# Mutations in a minibinder against maltose O-acetyltransferase

The target is a maltose O-acetyltransferase from Syntrophomonadaceae, possibly a single domain of the enzyme. Its site for the binder consists mostly of loops, with a few strand residues, and mixes aromatic, aliphatic and polar side chains.

Target sequence: MFELLYDAISTWRVKQKLTSYGDNIRARNAGWLWLGENSEVHVGNNVLLERKVRISTGKNARIYIDDNSYIGDYSNILAVKEITIGKDCAISWHVCFMDTTSHSIGVKGEKPRTKIEPIRVEDHVWIGIRAVILKGVTVGQGAIIANNAVVTKDVPPFTMVAGNPAKVIKEDVIWE

Starting binder: MHLSKKEKKAEERHARYRKRDRRFMAVLEAISAKGAQLSVEDIEEIEFANFDQLDEFIAQYRS

This is the structural model for those sequences.
Amino acid sequence: MFELLYDAISTWRVKQKLTSYGDNIRARNAGWLWLGENSEVHVGNNVLLERKVRISTGKNARIYIDDNSYIGDYSNILAVKEITIGKDCAISWHVCFMDTTSHSIGVKGEKPRTKIEPIRVEDHVWIGIRAVILKGVTVGQGAIIANNAVVTKDVPPFTMVAGNPAKVIKEDVIWE
Amino acid sequence: MHLSKKEKKAEERHARYRKRDRRFMAVLEAISAKGAQLSVEDIEEIEFANFDQLDEFIAQYRS
């Protein structure tokens, strides 16, 4: 089937840009890999990057996507320092990770500055459609990020958060 | 192509996630088109919905 050939070509192109990768990875119709100088992108085993996934790094940045994780269509991973996605994660469509404010910001009368803090997603996390994960956030093991959530603070393990800014709306959650 | 047992399980899981995402997107698009306002309870019901319930939500908001 022509789709299988296109996926193989796309995966091959992505592999040429990855620092390391495991077995059985797939990158379907990859969007953009814009990698800064001396940056590293590591992908584990059985990772699926769906269609039009974008990965962008600043200089010396690092991205880790661990075993069995799924990154859904049009999701965007922008790392200026470090973004880690653990094992068995499900990242849905149009999710955005950004470990920086991008622009220098501040209050009137002080020098503006960019804030950069790594993002860490623990194992078995489900991140819903159009969720945004911002700088410095750790998403605890087994957590669920609801569709359209904007996550500005750490998410405890096995909780569900929703809204903008995201708040815990349910505890002791599981998903499969 | 021959896949190991672990690779087959991963592929099946990812296919399920793809199907779920497609349904979630359809629900969210229908809600937006209708201009519906969701309560916290509505959000929970949608997020914990199975495939049949998601199909029901799609029909509900498209009507």
């Amino acid at each position: 089937m022509f789709e299988l050939l296109y996926d193989a070509i796309s995966t091959w192109r992505v592999k040429q840009k990855l620092t390391s990768y495991g077995d059985n990875i797939r990158a379907r119709n990859a969007g953009w890999l814009w990698l800064g100088e001396n940056s590293e992108v590591h992908v584990g085993n059985n990772v699926l990057l769906e269609r039009k996934v974008r990965i962008s790094t600043g200089k010396n940045a690092r991205i880790y996507i661990d075993d069995n994780s799924y990154i859904g269509d049009y999701s965007n991973i922008l790392a200026v320092k470090e973004i880690t996605i653990g094992k068995d994660c499900a990242i849905s469509w149009h999710v955005c990770f950004m470990d920086t404010t991008s622009h220098s910001i501040g209050v009137k009368g002080e020098k503006p500055r960019t804030k950069i803090e790594p993002i860490r997603v623990e194992d078995h996390v489900w991140i819903g459609i159009r969720a945004v994960i911002l700088k410095g956030v750790t998403v605890g093991q087994g957590a669920i990020i609801a569709n359209n959530a904007v996550v500005t603070k750490d998410v405890p393990p096995f909780t569900m958060v929703a809204g903008n800014p995201a708040k815990v709306i349910k505890e002791d959650v599981i998903w499969e | 192509m021959h896949l190991s047992k672990k690779e087959k399980k991963a592929e099946e899981r990812h296919a399920r996630y793809r199907k779920r995402d497609r349904r979630f997107m359809a629900v969210l698009e229908a809600i937006s088109a209708k201009g519906a306002q969701l309560s916290v309870e509505d959000i929970e019901e949608i997020e914990f919905a199975n495939f049949d319930q998601l199909d029901e939500f799609i029909a509900q908001y498209r009507s």

The 63-residue binder meets the site with two helices. Target residues are always identified as such, and all others belong to the binder. Every structure is predicted, and every binding outcome is computed from those structures rather than measured. Each variant is made from and compared with the current lead, initially the starting binder.

1. Y17R replaces a helix 1 tyrosine that rests against target Y70, A90 and W175. Predicted affinity falls. The variant cannot be placed reliably, but a flexible, charged side chain probably suits this aromatic patch less well than a ring.

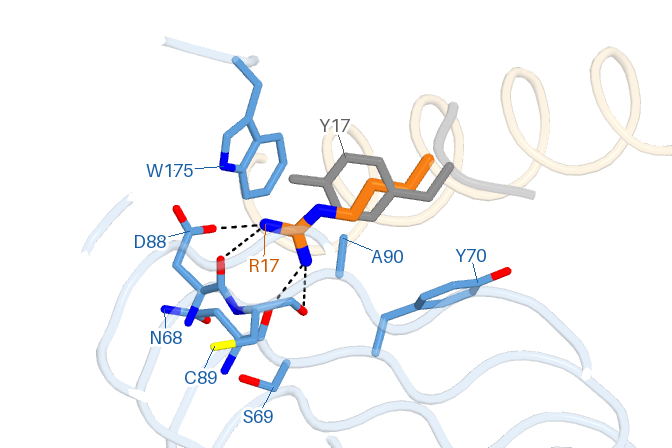
Y17R near target Y70, A90 and W175, with the old side chain in gray, the new one in orange and target residues in blue. Here and below, any dashes link polar atoms that lie close in one sampled model; only those that persist from model to model count as bonds in the text.

2. D21N alters a helix 1 aspartate that hydrogen-bonds to target Y70 and S92 and lies against target W93. The result is a predicted loss, with an uncertain binding mode. Asparagine is similar in size, which suggests that the charge or the paired acceptor oxygens of aspartate matter.

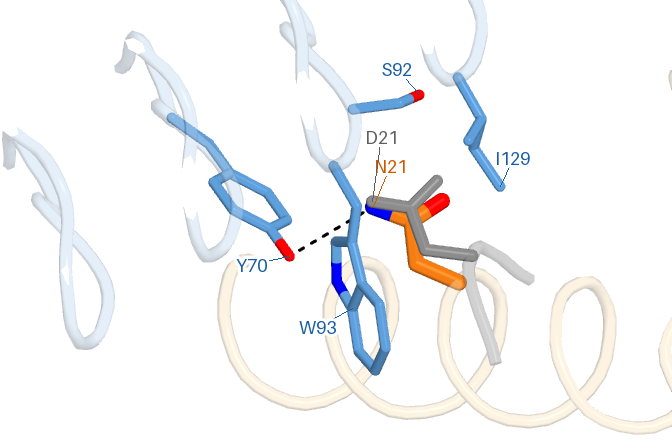
D21N beside target Y70, S92 and W93.

3. E44S shortens a helix 2 glutamate that only grazes target I169 and K170. Predicted affinity decreases, and the new contacts are unresolved. Such light contact explains little, although attraction to the target lysine may contribute.

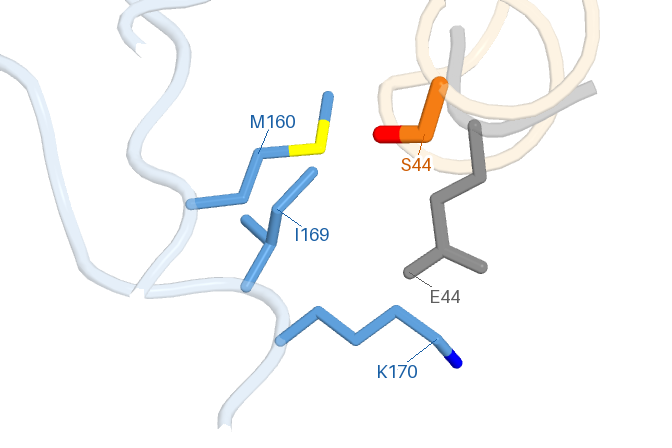
E44S overlaid on the lead's pose, near target I169 and K170.

4. Y17F/R20W removes the hydroxyl from the ring beside target Y70, A90 and W175, and replaces a helix 1 arginine that contacts target W126 and hydrogen-bonds to the target E176 backbone. The pair comes out behind in the prediction, without a dependable placement. Either lost polar groups or the bulk of tryptophan could be responsible.

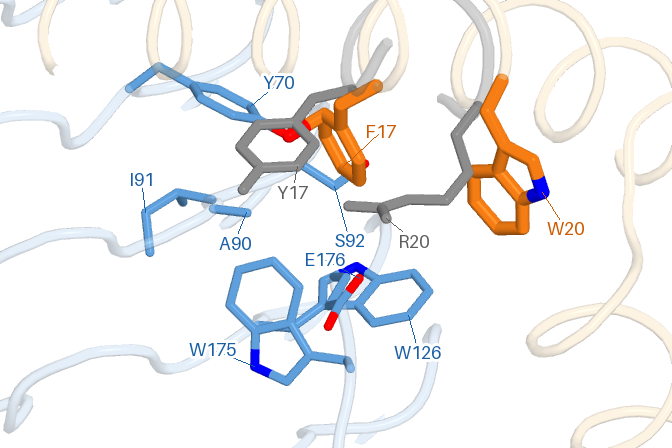
Y17F/R20W among target Y70, W126, W175 and E176.

5. E44D keeps the negative charge near target I169 and K170 on a shorter side chain. This is predicted to diminish binding, and the geometry is uncertain. Since serine also loses ground, the position may need glutamate's reach.

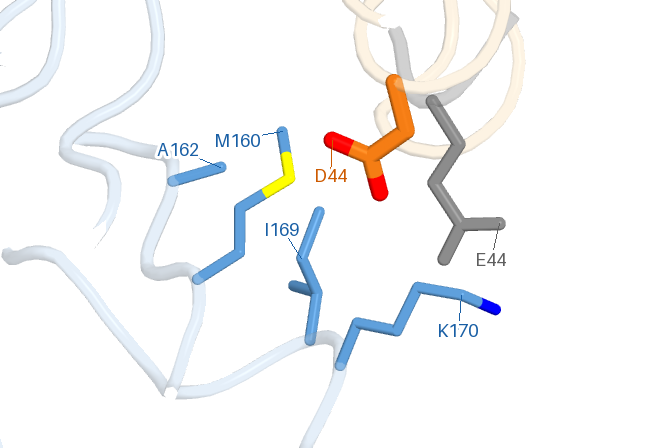
E44D overlaid on the lead's pose, near target M160, I169 and K170.

6. A10G/R13A trims two helix 1 residues: A10 sits against target N46, while R13 brushes target N68 and D88. Predicted affinity falls, and no clear arrangement emerges. Glycine may loosen the helix and alanine may forfeit attraction to target D88, but the effects cannot be separated.

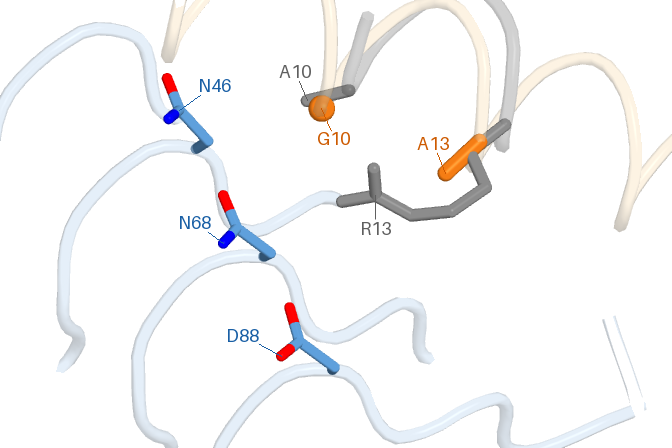
A10G/R13A with target N46, N68 and D88.

7. H14F/Y17R combines the mutation of variant 1 with replacement of a helix 1 histidine that contacts target L48 and Y70 and hydrogen-bonds to the target N68 backbone. A predicted loss follows, with no trustworthy model of the complex. Y17R is unfavorable alone, so the effect of H14F remains unknown.

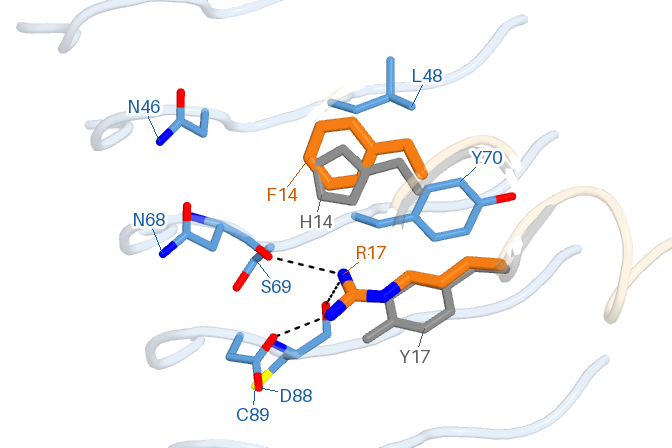
H14F/Y17R near target L48, N68 and Y70.

8. F48I changes the helix 2 ring nestled among target I144, M160, K170 and V173. Predicted affinity decreases. The placement is unreliable, but the shorter, branched isoleucine plausibly covers less of this largely nonpolar surface.

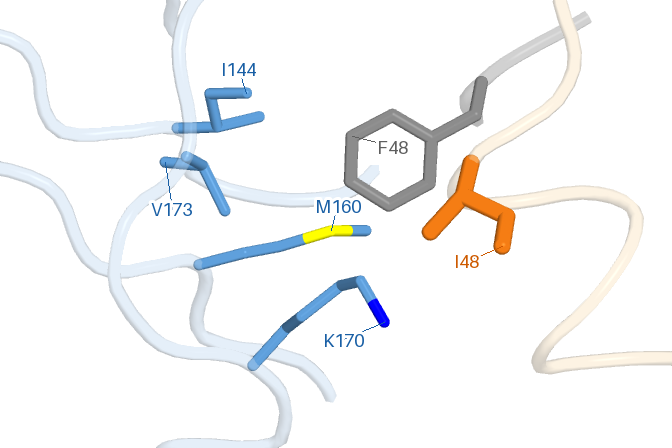
F48I overlaid on the lead's pose, among target I144, M160, K170 and V173.

9. F24M replaces a helix 1 phenylalanine lying against target W126 and I129. Predicted affinity rises sharply. Methionine keeps the contact with target I129 and exchanges target W126 for target N147, suggesting that a flexible chain fits here better than a rigid ring. This variant becomes the current lead.

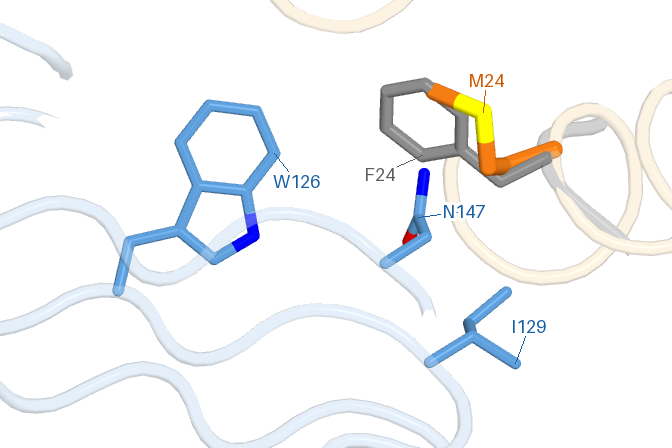
F24M beside target W126, I129 and N147.

10. E47Q neutralizes a helix 2 glutamate that contacts target A146 and M160 and hydrogen-bonds to the backbone and side chain of target N147. The mutation brings a predicted gain. Glutamine retains these interactions and adds target W126 and I144, although E44 loses a contact with target M160. A neutral amide is probably easier to bury among these nonpolar groups. E47Q joins F24M in the current lead.

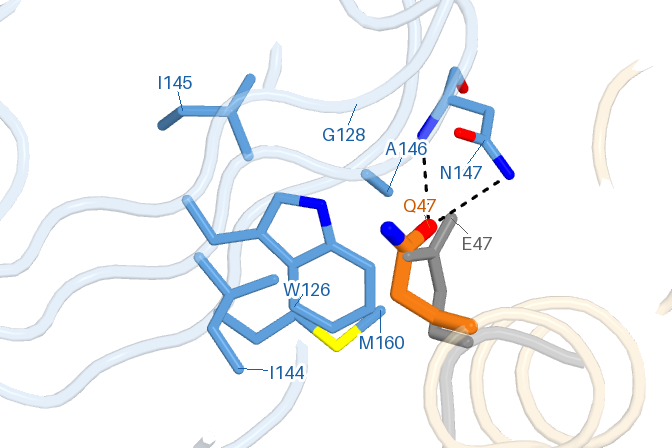
E47Q among target W126, I144, A146, N147 and M160.

11. E11D/D21W shortens a helix 1 glutamate salt-bridged to target R26 and replaces the aspartate bonded to target Y70 and S92. Predicted affinity falls steeply, leaving the binding mode undefined. Given variant 2, losing D21 is a likely cause, though E11D may contribute.

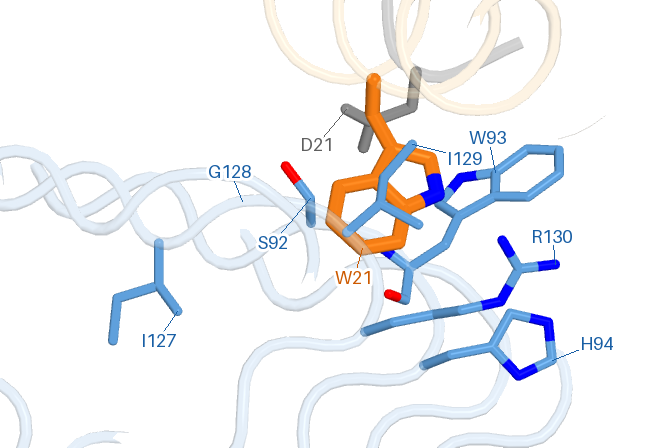
D21W overlaid on the lead's pose, near target S92, W93 and I129.

12. R22Y/M25Y changes two helix 1 residues that touch target W93, with M25 also reaching target I129 and R130. Predicted affinity is about the same, and the current lead stays. Both tyrosines contact target W93, Y25 trades target R130 for target H94, and E29 forms a salt bridge with target R130. These exchanges may offset one another.

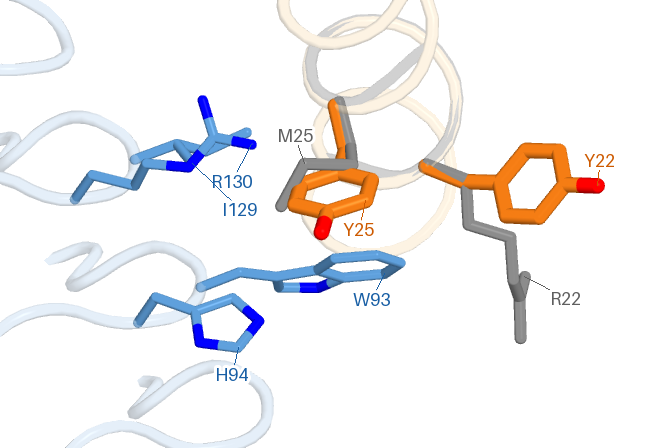
R22Y/M25Y beside target W93, H94, I129 and R130.

13. L28V/Q47T shortens a helix 1 leucine touching target I129 and N147, along with the glutamine bonded to target N147. The pair comes out level in the prediction and is not retained. V28 adds target R130, which M25 releases, while T47 keeps only target W126 and M160 and loses the hydrogen bonds. New packing of I43 against target A162 and I169 may compensate.

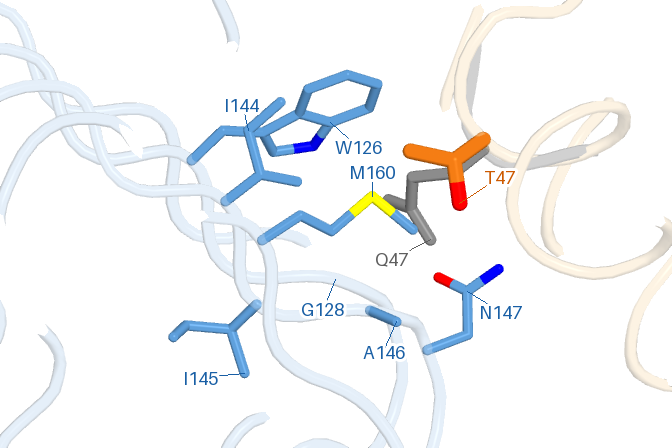
Q47T near target W126, N147 and M160.

14. Q47I puts a hydrocarbon in place of the amide that bonds to target N147 amid target W126, I144, A146 and M160. The predicted loss is large. Isoleucine preserves the packing partners but not the hydrogen bonds. Threonine lacks those bonds too, so the added cost may come from burying the target's polar groups against a larger, wholly nonpolar residue, without the compensating contacts of variant 13.

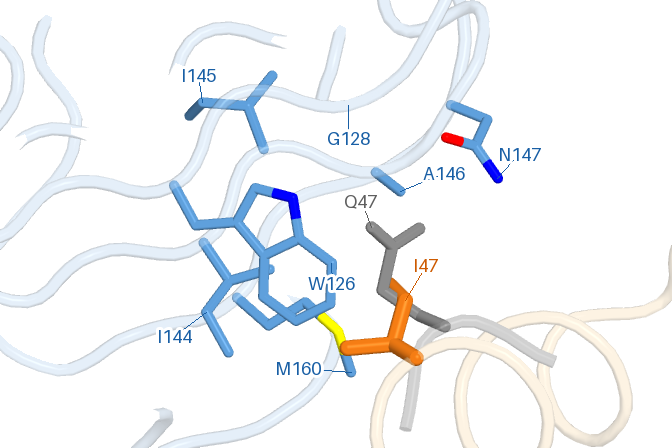
Q47I among target W126, I144, A146, N147 and M160.

15. M25L introduces branching against target W93, I129 and R130. Predicted binding hardly changes, so M25 stays. Leucine gives up target R130, which pairs with E29 instead. D21 gains a hydrogen bond to target W93, while R13 loses a salt bridge to target D88. Position 25 appears to tolerate several hydrophobic shapes.

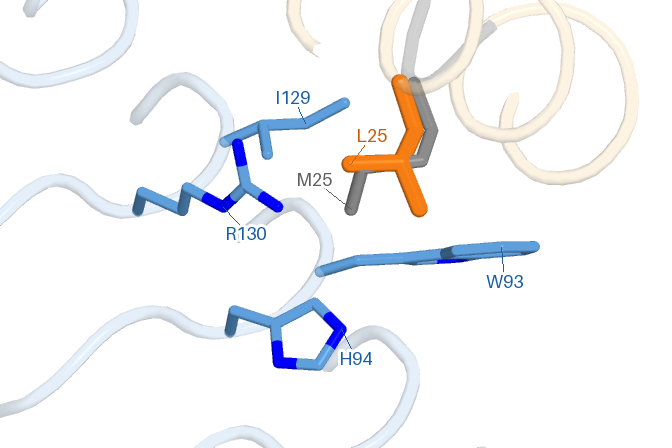
M25L beside target W93, I129 and R130.

16. E7D shortens a helix 1 glutamate that touches target N24 near the like-charged target D23. Predicted affinity holds steady, and the current lead is kept. Aspartate maintains the contact and adds a hydrogen bond to target N46, probably worth little at the interface edge, where water competes.

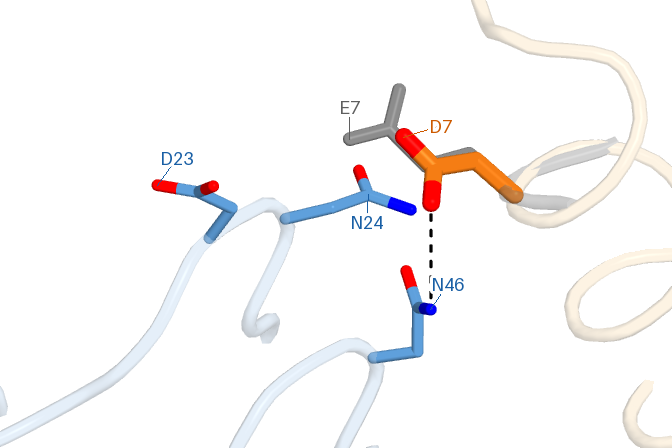
E7D with target D23, N24 and N46.

17. D21F places a nonpolar ring where aspartate bonds to target Y70 and S92 beside target W93. It is predicted to diminish binding greatly. No reliable complex emerges, but all the replacements tried here are consistent with a need for a compact carboxylate facing the target's hydroxyls.

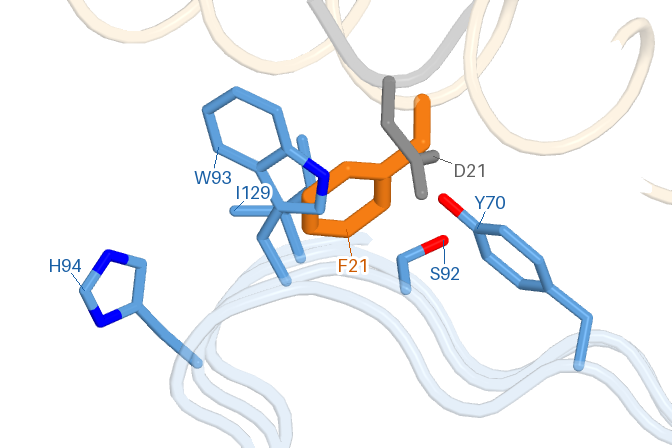
D21F overlaid on the lead's pose, near target Y70, S92 and W93.

18. H14R/L28V replaces the histidine engaging target L48, Y70 and the N68 backbone, and the leucine beside target I129 and N147. Predicted affinity is essentially unchanged, and neither mutation is kept. R14 retains the packing but bonds to the target N46 backbone, and V28 again adds target R130. Y17 leaves target A90 for target W126 and E176, while E7 and A10 lose their contacts with target N24 and N46, respectively. The rearrangement seems to be an even trade.

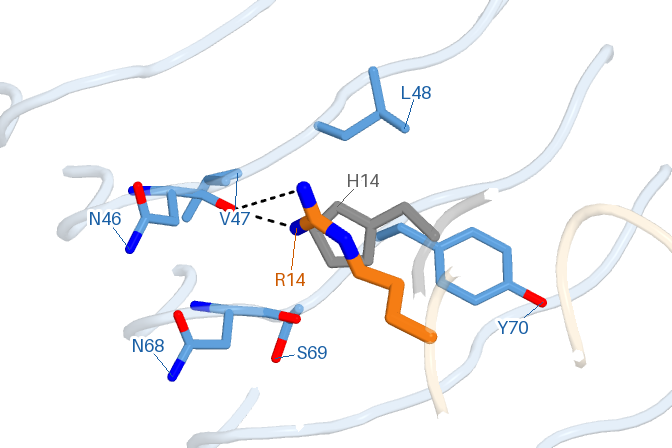
H14R near target N46, L48, N68 and Y70.

19. A10T/R23K enlarges the alanine against target N46 and changes a helix 1 arginine with no persistent target partner. Predicted affinity increases. T10 touches both target N46 and N68, K23 remains unengaged, and R13 loses its salt bridge to target D88. Threonine's extra packing is a plausible cause, but neither mutation is tested alone. Both enter the current lead.

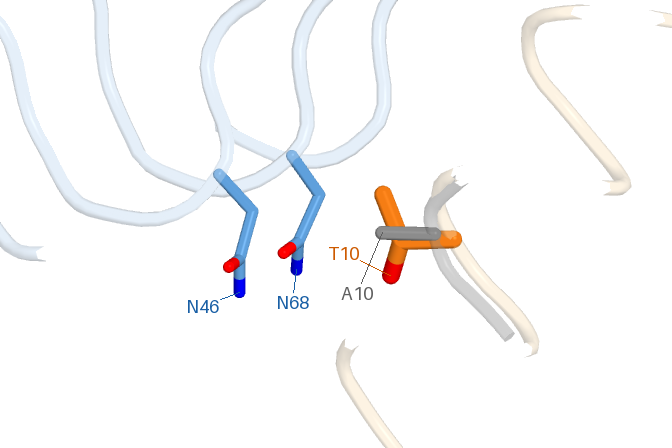
A10T beside target N46 and N68.

The best design overall is variant 19, which carries A10T/R23K/F24M/E47Q. It comes out far ahead of the starting binder in the prediction, with a confidently modelled interface.

Final binder: MHLSKKEKKTEERHARYRKRDRKMMAVLEAISAKGAQLSVEDIEEIQFANFDQLDEFIAQYRS

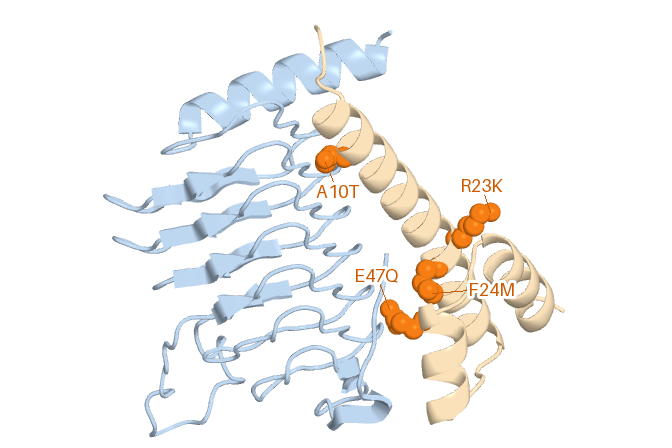
The final complex, with the target in pale blue, the binder in pale orange and side chains that differ from the start as orange spheres.

On helix 1, the predictions favor aspartate at 21 to hydrogen-bond with target Y70 and S92, tyrosine at 17 against target Y70, A90 and W175, and methionine over phenylalanine at 24, beside target I129 and N147. Threonine at 10 may help, though it is seen only together with R23K. Positions 7 and 25 tolerate the alternatives tried, as do 22 and 28 within double mutants.

On helix 2, they favor glutamine at 47, a neutral residue that both packs and hydrogen-bonds to target N147. They also favor phenylalanine at 48 against target I144, M160 and V173, and glutamate at 44, which forms a salt bridge with target K170 in the final model. The largest predicted losses accompany an aromatic residue at 21 or isoleucine at 47. Asparagine at 21, arginine at 17, isoleucine at 48 and shorter side chains at 44 are also predicted to weaken binding and are best avoided.